The binder covers a patch of helices and neighbouring loops on the Defective in cullin neddylation protein from Mytilinidiales, where hydrophobic side chains mingle with charged ones. The sequence here may be just one domain of that protein.

Target: MECPTASPIPVGRSRSLSLLNGVPNRFYDFSRMDQITFVQLADWCMEHKTPVSAAEDISIEECLFIFLDIAGQGTSFREAAQSWGHPEDIIKKIFLGVVEWLRALKEDDEVPTSSWTQSSQSTTNKNKWRVLKTWRNSRRAEGFARVGEEGGDGIEVNKDEVIEALTALNNFIHDHKE

The binder is an antibody Fv, which starts as: VH: EVQLQESGAELMKPGASVKISCKATGYLFNQNQMEWIKQRPGHSLEWIGEINLVNGNTYYNEKVKGKVTFTADASSNTAYMQLSSLTSEDSAVYYCARGSLFALYWGQGTTLTVSS VL: DIELTQSPATLSVTPGDSVSLSCRASQSVNPLRHWYQQKSHESPRLLIKYAMILQSGIPSRFSGSGSGTDFTLSINSVETEDFGVYFCQQLNVHNTTFGGGTKLDIK

The two are predicted to dock like this:
């Protein structure tokens, strides 16, 4: 049996530290924001409660990175589950929980959903948030989309809620841009 | 608000073992790790390691291998650190701390004195 | 195995002075660098996180800067409540280390 008694560092924790330890342009390419802005977002999330289960051993920073991997890069839930080292259903819960966190950002300032709708149609915003290109309209519910279907089952999301979350996130990034 | 309460001061003889506790109360989202930090008199802070309060997973500083053992009681949200084979070099204040990637909340410290 | 060297070891100042405390890493590090204050007979408290972000509730006279191997904690117009020991910290995937500390004494 192996000599060491220490537990190995979880894959998602190690990946989160590598991103935060990485060079600024690599961080920006992954997260769509600079490291300082990301830390400010994580600080805000730390102060606010969400329905995301507190039973998982997953930091706020990792939850945000998982969301950004899916929403920004267009990564499937199956692919994210493998690369972050968590079951797919945990990845799905994290995605939905971060959507709720980001929707709560809007509550501090009134930002109309209609202004994001105009902005979300631009090629720049769809390239920035690739989930807006890759999701498919739900056949089962009007106003809903399927997210993360590549290689596995996706989830049904309310399109207005995701757009509202990304609008709030874009506004946050703009307000903290240096 | 998160609070960390450590057990009381200990006066021990060389060669003995001691167990220090740290009870966490309050909510901090997905911050299940408890860090342990040593501070000898007149010295800096030294990170000892961490334990996850829910699943019991541990990670130790290589420099304390074999000296320190972490355990946790998930039902009471309490972490424990046991030090074995005490020497005068183990005399220090021992802090527990919580936070994401930095120590945001600190226990009050447990003073351990090892003397003959 | 990243080591942090803080200088000076002790700094004596008059209230109202502005000071800078240095933390030098043995290798280039990212912004996972934090600053703590420890007053006599107290636990440390977080002042600055990620090299330059002020923790909530910390007075604006404190600031952080730097990158790579060199990081600085600055206090603009030191107040009598600021004396104590200041520690820098780094964290990476392999280890967490603290600097040796800088003691700030008020003359």
């Amino acid at each position: 049996m192996e000599c060491p008694t220490a537990s190995p560092i979880p894959v998602g924790r190690s990946r989160s530290l590598s991103l935060l330890n990485g060079v600024p342009n690599r961080f920006y390419d992954f997260s769509r924001m600079d490291q300082i802005t990301f830390v400010q977002l994580a600080d805000w999330c730390m102060e606010h409660k969400t329905p995301v289960s507190a039973a998982e051993d997953i930091s706020i920073e990792e939850c945000l990175f998982i969301f950004l991997d899916i929403a920004g890069q267009g990564t499937s839930f199956r692919e994210a589950a493998q690369s972050w080292g968590h079951p797919e259903d945990i990845i799905k819960k994290i995605f939905l929980g971060v959507v709720e966190w980001l929707r709560a950002l809007k509550e501090d300032d009134e930002v109309p959903t209609s202004s994001w709708t105009q902005s979300s149609q631009s090629t720049t915003n769809k390239n920035k948030w690739r989930v807006l290109k890759t999701w498919r309209n739900s056949r089962r519910a009007e106003g809903f989309a399927r997210v993360g279907e590549e290689g596995g089952d996706g989830i049904e999301v309310n399109k207005d809620e995701v757009i509202e979350a990304l609008t709030a996130l874009n506004n946050f990034i703009h307000d903290h841009k240096e | 608000e998160v609070q960390l309460q450590e057990s009381g001061a200990e006066l021990m003889k060389p060669g003995a073992s001691v167990k220090i506790s740290c009870k966490a109360t309050g909510y901090l989202f997905n911050q299940n790790q408890m860090e342990w930090i040593k501070q000898r008199p007149g010295h800096s802070l030294e990170w000892i390691g961490e334990i996850n309060l829910v699943n019991g997973n541990t990670y130790y500083n290589e420099k304390v291998k074999g000296k320190v053992t972490f355990t946790a009681d998930a039902s009471s949200n309490t972490a424990y650190m046991q030090l074995s084979s005490l020497t005068s070099e183990d005399s220090a204040v021992y802090y527990c701390a919580r936070g994401s990637l930095f120590a945001l909340y600190w226990g009050q410290g447990t003073t351990l004195t090892v003397s003959s | 195995d990243i080591e942090l060297t803080q200088s000076p070891a002790t700094l004596s100042v008059t209230p109202g002075d502005s000071v800078s405390l240095s933390c030098r890493a043995s290798q280039s590090v990212n912004p996972l660098r934090h600053w703590y204050q420890q007053k006599s007979h107290e636990s440390p408290r977080l002042l600055i996180k990620y090299a330059m972000i002020l923790q909530s509730g910390i007075p604006s006279r404190f600031s952080g800067s730097g990158s790579g191997t060199d990081f600085t904690l600055s206090i603009n117009s030191v107040e009598t409540e600021d004396f104590g020991v200041y520690f820098c910290q780094q964290l990476n995937v392999h280890n967490t280390t603290f600097g040796g500390g800088t003691k700030l004494d008020i003359k």

Heavy and light chain residues carry H: and L:, and target residues have no prefix. Numbering runs sequentially along each chain, without an antibody numbering scheme. Every structure and outcome is a computer prediction, with no lab measurement behind it. Each design is compared with its parent, the best so far, and its substitutions carry forward only if it ranks higher.

## Design 1

Q: What happens with H:leucine 101 to phenylalanine and L:methionine 52 to glutamine?

A: The pair is predicted to boost binding and becomes the parent. In CDR-H3, H:Phe101 keeps the leucine's contacts with Leu17 and Glu61 and also reaches Arg13 and Leu20. In CDR-L2, L:Gln52 only grazes Ile36, which methionine rested against. The broader ring plausibly covers the helical leucines better, though neither substitution is tested alone.

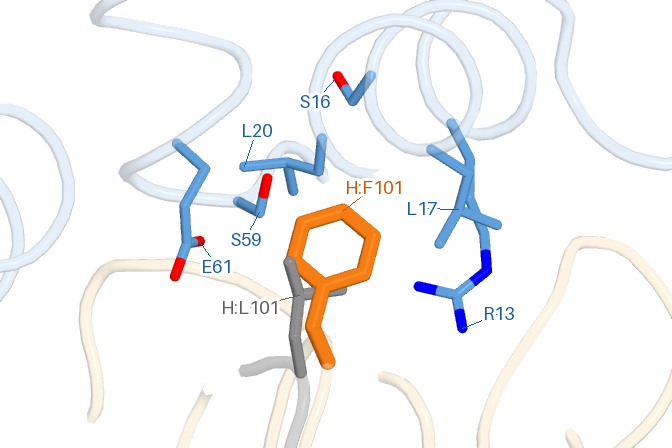
H:leucine 101 to phenylalanine, with the old side chain gray, the new one orange, and target residues including Arg13, Leu17, Leu20 and Glu61 blue. In every panel, a dashed line is a polar contact in that particular model; the discussion ignores those that don't recur across predictions.

## Design 2

Q: How does H:tyrosine 27 to histidine fare?

A: It ranks about level, so the parent stays. This CDR-H1 tyrosine just brushes Thr50, and histidine finds no lasting partner, suggesting a peripheral position. H:Asn52 also loses its hydrogen bond to Asp57, at no evident cost.

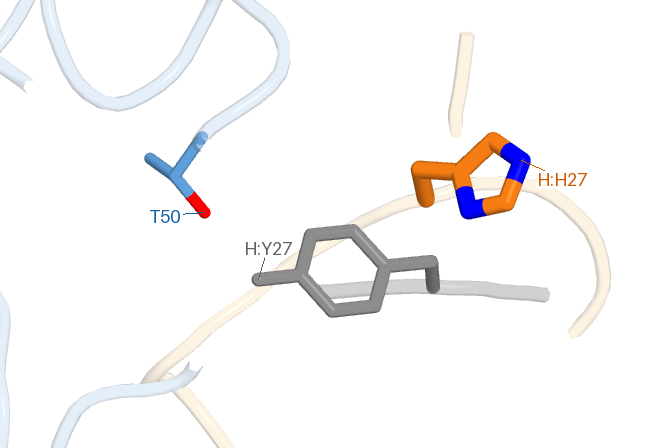
H:tyrosine 27 to histidine, beside Thr50.

## Design 3

Q: What comes of H:phenylalanine 102 to tyrosine, L:isoleucine 53 to valine and L:leucine 91 to glycine?

A: The predicted effect is negative. The shorter L:Val53 keeps Val39 but gives up Ile36. L:Gly91 loses a faint touch on Leu17, while H:Tyr102 trades marginal contacts with Met46 and Glu61 for one with Arg13. L:Leu32 and L:Tyr50 also leave Leu20, so thinner hydrophobic coverage may be the cause.

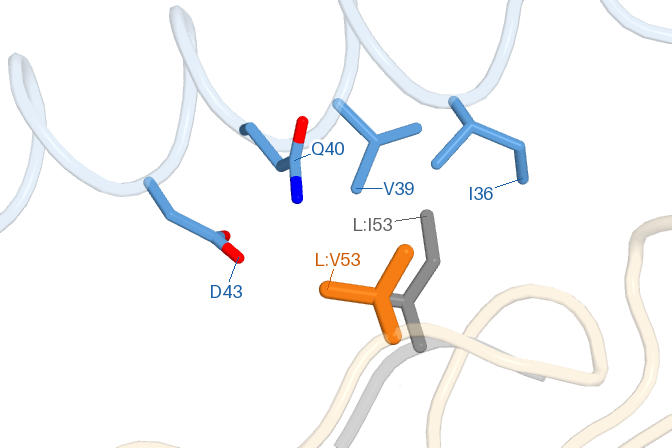
L:isoleucine 53 to valine, with Ile36, Val39, Gln40 and Asp43.

## Design 4

Q: What does H:glutamine 31 to glycine do?

A: This design ranks higher and takes over as parent. Both residues merely skim Ser59, but next door H:Asn30 gains contact with Met46 and hydrogen bonds to Glu61 and the Ile60 backbone. Glycine allows backbone angles that other residues resist, which may let CDR-H1 seat the asparagine better.

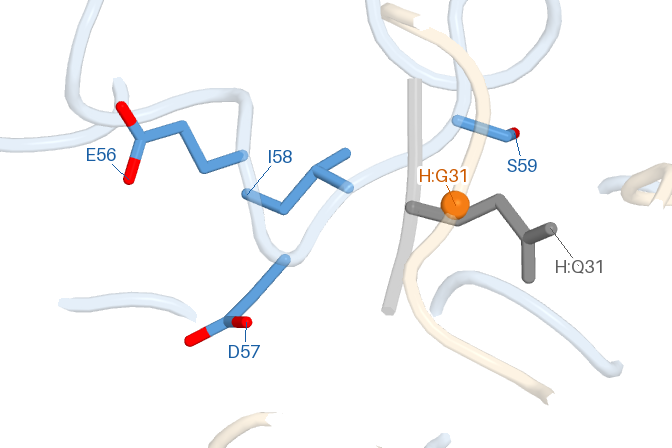
H:glutamine 31 to glycine, alongside the target stretch from Glu56 to Ser59.

## Design 5

Q: Where does H:serine 100 to aspartate lead?

A: It is predicted to diminish binding sharply. The CDR-H3 serine hydrogen bonds to Arg13 through both side chain and backbone. Aspartate keeps the backbone bond, forms a salt bridge with Arg13 and touches Ser59, but brings its negative charge close to Glu61. H:Phe101 also loses Arg13, and H:Leu28 loses Met46. In this parent, repulsion and disturbed neighbours may together outweigh the bridge.

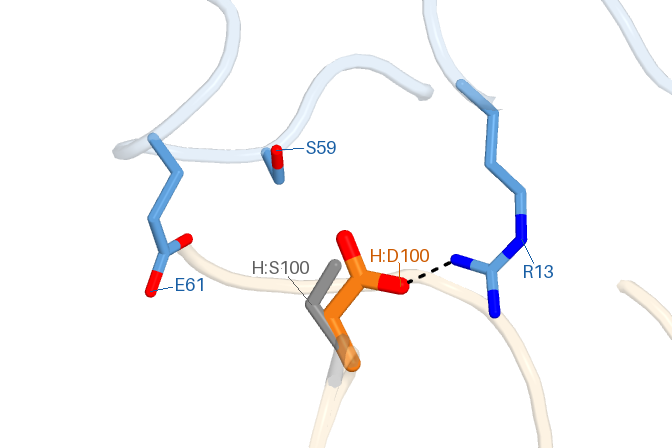
H:serine 100 to aspartate, among Arg13, Ser59 and Glu61.

## Design 6

Q: What about H:asparagine 30 to arginine with L:histidine 94 to isoleucine?

A: The combination ranks lower. H:Arg30 retains only Met46, giving up Ser59 and the hydrogen bonds to Ile60 and Glu61. In CDR-L3, L:Ile94 lies against Ile9 as histidine did. H:Glu50 gains a salt bridge to Arg13 while H:Ser100 lets go of it. The long arginine probably fits poorly where the compact asparagine sat, although the other substitution could contribute.

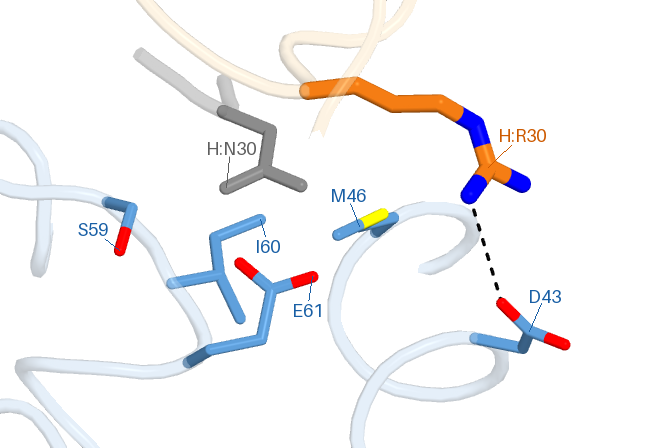
H:asparagine 30 to arginine, near Met46, Ser59, Ile60 and Glu61.

## Design 7

Q: How do H:asparagine 57 to arginine, H:tyrosine 59 to phenylalanine and L:proline 31 to isoleucine work out?

A: Their predicted effect is positive, making this the new parent. In CDR-H2, H:Arg57 exchanges a hydrogen bond with Ser7 for contact with Pro10. H:Phe59 settles against Pro8 and Ile9, whereas tyrosine grazed Ala6 and Ser7. In CDR-L1, proline hardly reached Asn21, but L:Ile31 nestles among Leu20, Gln35, Ile36 and Val39.

Both sites are largely nonpolar, so better hydrophobic fit is a reasonable explanation, with no single substitution isolated. H:Ser100 also switches from Arg13 to Glu61, and H:Glu50 forms a salt bridge with Arg13.

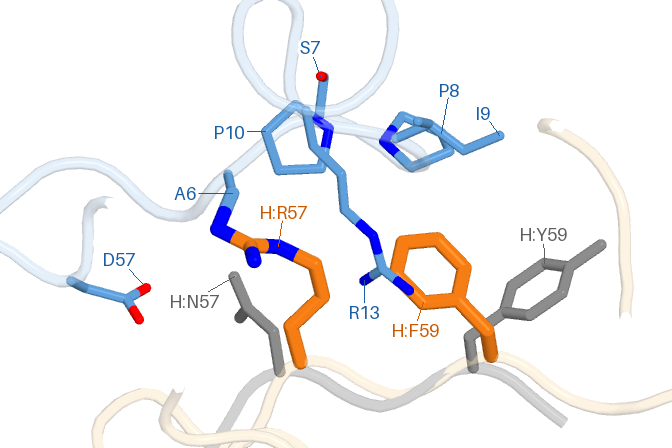
H:tyrosine 59 to phenylalanine and H:asparagine 57 to arginine, with Ser7, Pro8, Ile9 and Pro10.

## Design 8

Q: What follows from H:asparagine 30 to valine and L:leucine 91 to threonine?

A: Together they are predicted to diminish binding. Valine's side chain cannot hydrogen bond, and H:Val30 loses Ile60 and Glu61, keeping only a light touch on Met46 and Ser59. Position L:91 loses its backbone hydrogen bond to Asn21, and H:Asn32 loses its bond to Asp57. Any of these polar losses could matter.

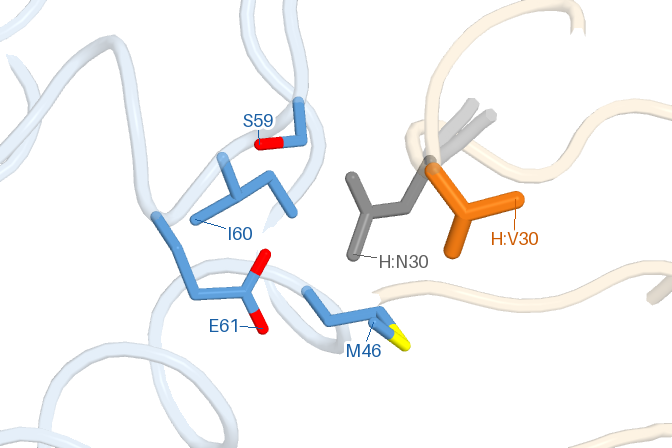
H:asparagine 30 to valine, facing Met46, Ser59, Ile60 and Glu61.

## Design 9

Q: What is the result of H:serine 100 to threonine plus L:tyrosine 50 to isoleucine?

A: The design ranks far lower. Both original residues hydrogen bond to Glu61. H:Thr100 has no stable target contact despite keeping a hydroxyl, and L:Ile50, in CDR-L2, holds only Val39. Stripping partners from the Glu61 carboxylate may be costly, but the substitutions' shares cannot be separated.

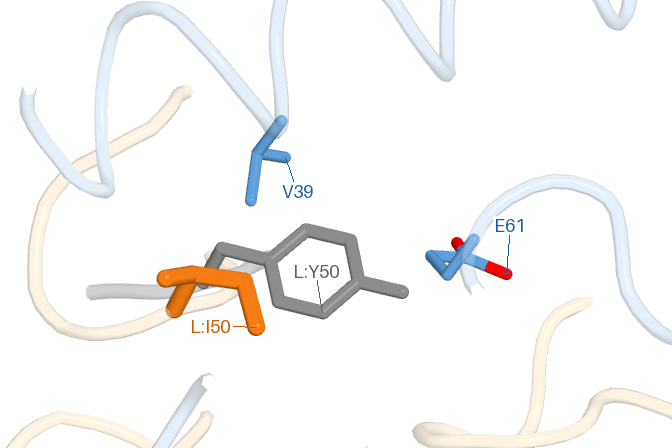
L:tyrosine 50 to isoleucine, with Val39 and Glu61.

## Design 10

Q: What happens with H:arginine 57 to tryptophan, H:phenylalanine 59 to tyrosine and L:isoleucine 53 to glutamine?

A: The predicted effect is strongly negative. H:Trp57 contacts Pro8 instead of Pro10, and H:Tyr59 loses Pro8 and Ile9, perhaps because of its hydroxyl or its bulky new neighbour. L:Gln53 keeps Val39 and adds Gln40 and a hydrogen bond to Asp43. That gain evidently falls short, especially as H:Asn30 and H:Asn32 lose their bonds to Glu61 and Asp57, respectively.

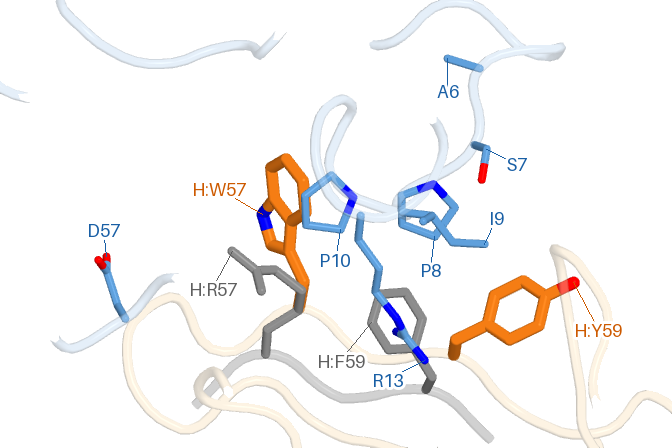
H:phenylalanine 59 to tyrosine and H:arginine 57 to tryptophan, near Pro8, Ile9 and Pro10.

## Design 11

Q: How do H:phenylalanine 29 to serine, H:asparagine 52 to tyrosine and H:arginine 57 to asparagine fare?

A: They rank lower. The small H:Ser29 loses Thr50, H:Tyr52 leans on Asp57 without the old hydrogen bond, and H:Asn57 abandons Pro10 to brush Asp57. The binder shifts position and H:Asn30 loses its hold on Ile60 and Glu61, so the cost may be spread across the interface.

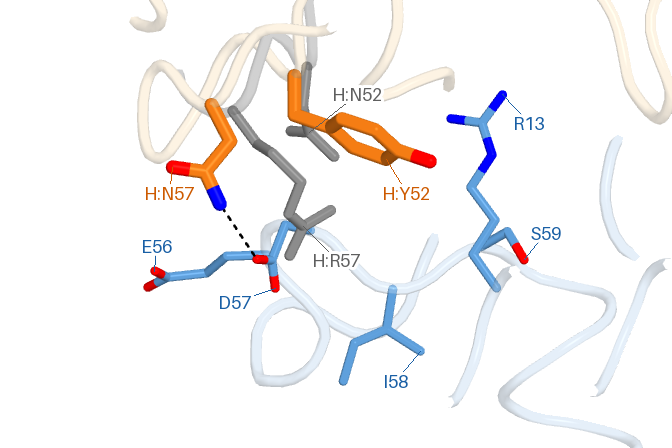
H:arginine 57 to asparagine and H:asparagine 52 to tyrosine near Arg13 and Asp57, with the old binder overlaid on the new pose.

## Design 12

Q: What does H:asparagine 30 to proline do by itself?

A: It is predicted to diminish binding. Proline touches Thr50 and Ile60 but loses Met46, Ser59 and the hydrogen bonds to Ile60 and Glu61. It has no hydrogen bond donor and stiffens the loop. Arginine and valine lose the same bonds, and this lone substitution strengthens the inference that asparagine's small amide suits the site.

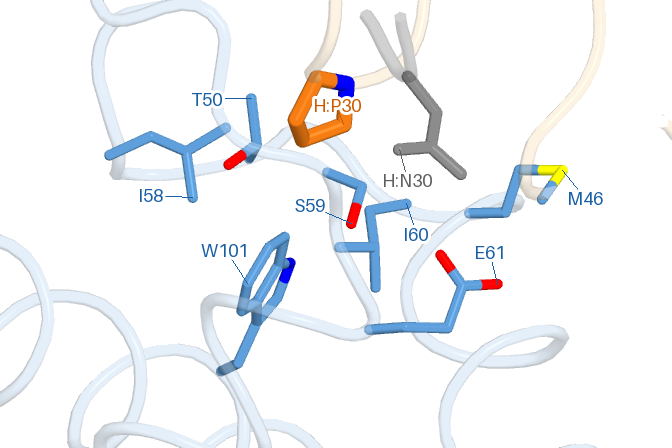
H:asparagine 30 to proline, with Met46, Thr50, Ser59, Ile60 and Glu61.

## Design 13

Q: What about H:arginine 57 to histidine with L:lysine 49 to threonine?

A: The predicted effect is negative. H:His57 contacts Ser7 in place of Pro10. In the framework, L:Thr49 is short and uncharged, and the salt bridge to Asp43 disappears. The binder also moves, breaking the H:Glu50 bridge to Arg13 and the bonds from H:Asn30 and H:Ser100 to Glu61. New CDR-H3 contacts with Arg13 apparently do not compensate.

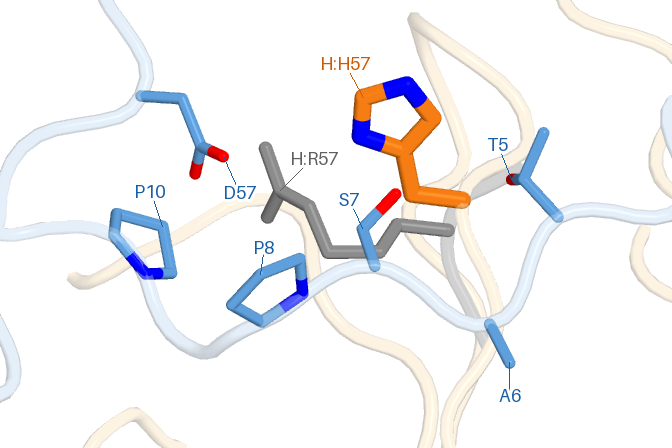
H:arginine 57 to histidine, near Ser7, Pro8 and Pro10.

## Design 14

Q: Where do H:phenylalanine 59 to glutamine, H:serine 100 to isoleucine and H:phenylalanine 101 to aspartate lead?

A: The predicted effect is roughly neutral, and the parent stays. H:Gln59 loses Pro8 and only skims Ile9. H:Ile100 trades the Glu61 bond for contact with Met46. H:Asp101 leaves Ser16, Leu17 and Leu20 and sits near the like charges of Asp43 and Glu61, while H:Asn30 loses its hydrogen bonds. H:Phe102 steps in at Leu17 and Leu20, which may help, but the contacts do not really explain the tie.

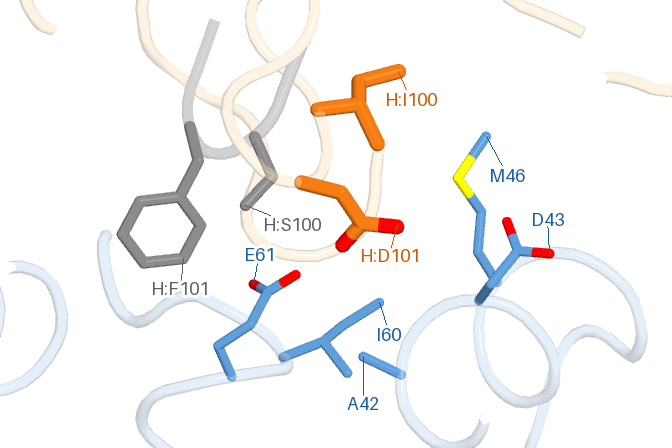
H:phenylalanine 101 to aspartate and H:serine 100 to isoleucine near Asp43, Met46 and Glu61, with the old binder overlaid on the new pose.

## Design 15

Q: How does H:serine 100 to aspartate fare in the current parent?

A: It ranks about the same and is not kept. Here serine bonds to Glu61. Aspartate again sits near that like charge and bridges to Arg13, while H:Glu50 loses its own bridge. Unlike in design 5, H:Phe101 and H:Leu28 lose no contacts, so the earlier penalty probably depends on the surroundings as well as the charge.

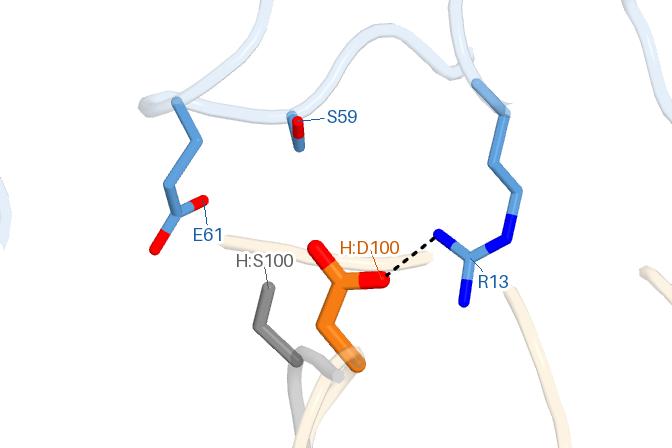
H:serine 100 to aspartate, shown with Arg13, Ser59 and Glu61.

## Design 16

Q: What comes of H:phenylalanine 59 to glutamine with L:tyrosine 50 to isoleucine?

A: The pair is predicted to diminish binding greatly. H:Gln59 again loses Pro8 and grazes Ile9, while L:Ile50 keeps Val39 without the Glu61 hydrogen bond. H:Arg57 also comes close to the like charge of Arg13. Since H:Gln59 appears in a tie and both designs with L:Ile50 fall steeply, losing the tyrosine is the likelier cause, though it is never tested alone.

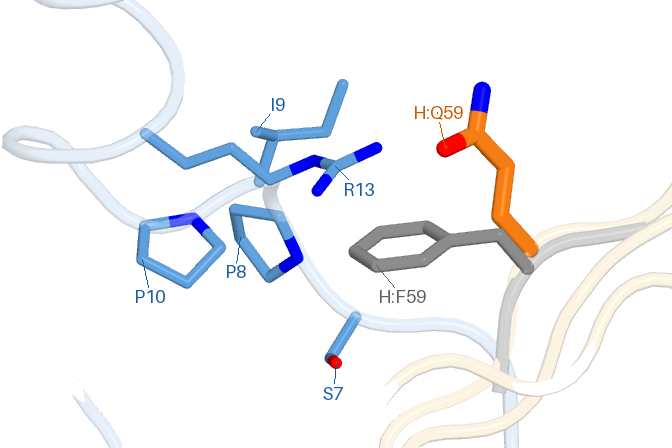
H:phenylalanine 59 to glutamine, beside Pro8, Ile9 and Pro10.

## What this target wants

Design 7 is the overall best and ranks far higher than the start, with moderate confidence in its predicted interface. It carries H:Gly31, H:Arg57, H:Phe59, H:Phe101, L:Ile31 and L:Gln52.

Its sequence: VH: EVQLQESGAELMKPGASVKISCKATGYLFNGNQMEWIKQRPGHSLEWIGEINLVNGRTFYNEKVKGKVTFTADASSNTAYMQLSSLTSEDSAVYYCARGSFFALYWGQGTTLTVSS VL: DIELTQSPATLSVTPGDSVSLSCRASQSVNILRHWYQQKSHESPRLLIKYAQILQSGIPSRFSGSGSGTDFTLSINSVETEDFGVYFCQQLNVHNTTFGGGTKLDIK

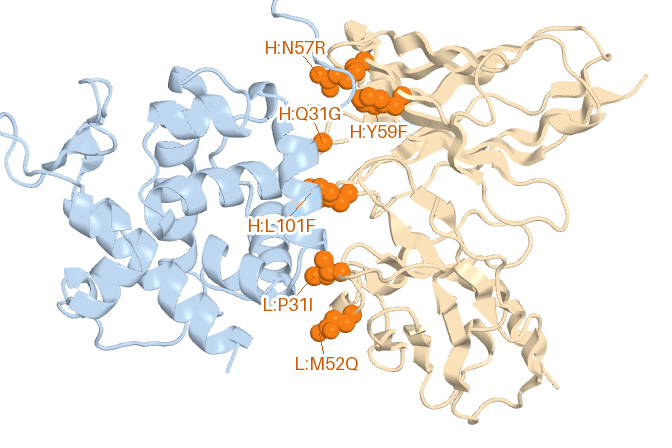
The whole final complex, with the target pale blue, the binder pale orange and side chains that differ from the start as orange spheres.

The predictions favor small polar side chains and a tyrosine around Glu61. The best supported is H:Asn30, which also bonds to the Ile60 backbone and seems helped by glycine at H:31. L:Tyr50 offers a ring for Val39 and a hydroxyl for Glu61. H:Ser100 also bonds to Glu61, though its importance varies with context.

They also favor hydrophobic cover, with H:Phe101 over Leu17 and Leu20, L:Ile31 among Leu20, Ile36 and Val39, and H:Phe59 against Pro8 and Ile9, next to H:Arg57 on Pro10. These arrive in groups, and one design ties without either phenylalanine, so their individual worth is uncertain. The best design also keeps complementary charges, pairing L:Lys49 with Asp43 and H:Glu50 with Arg13.

The predictions argue against replacing H:Asn30 with arginine, valine or proline, or L:Tyr50 with isoleucine. Acidic side chains near Glu61 bring no predicted gain, even when they form a salt bridge with Arg13.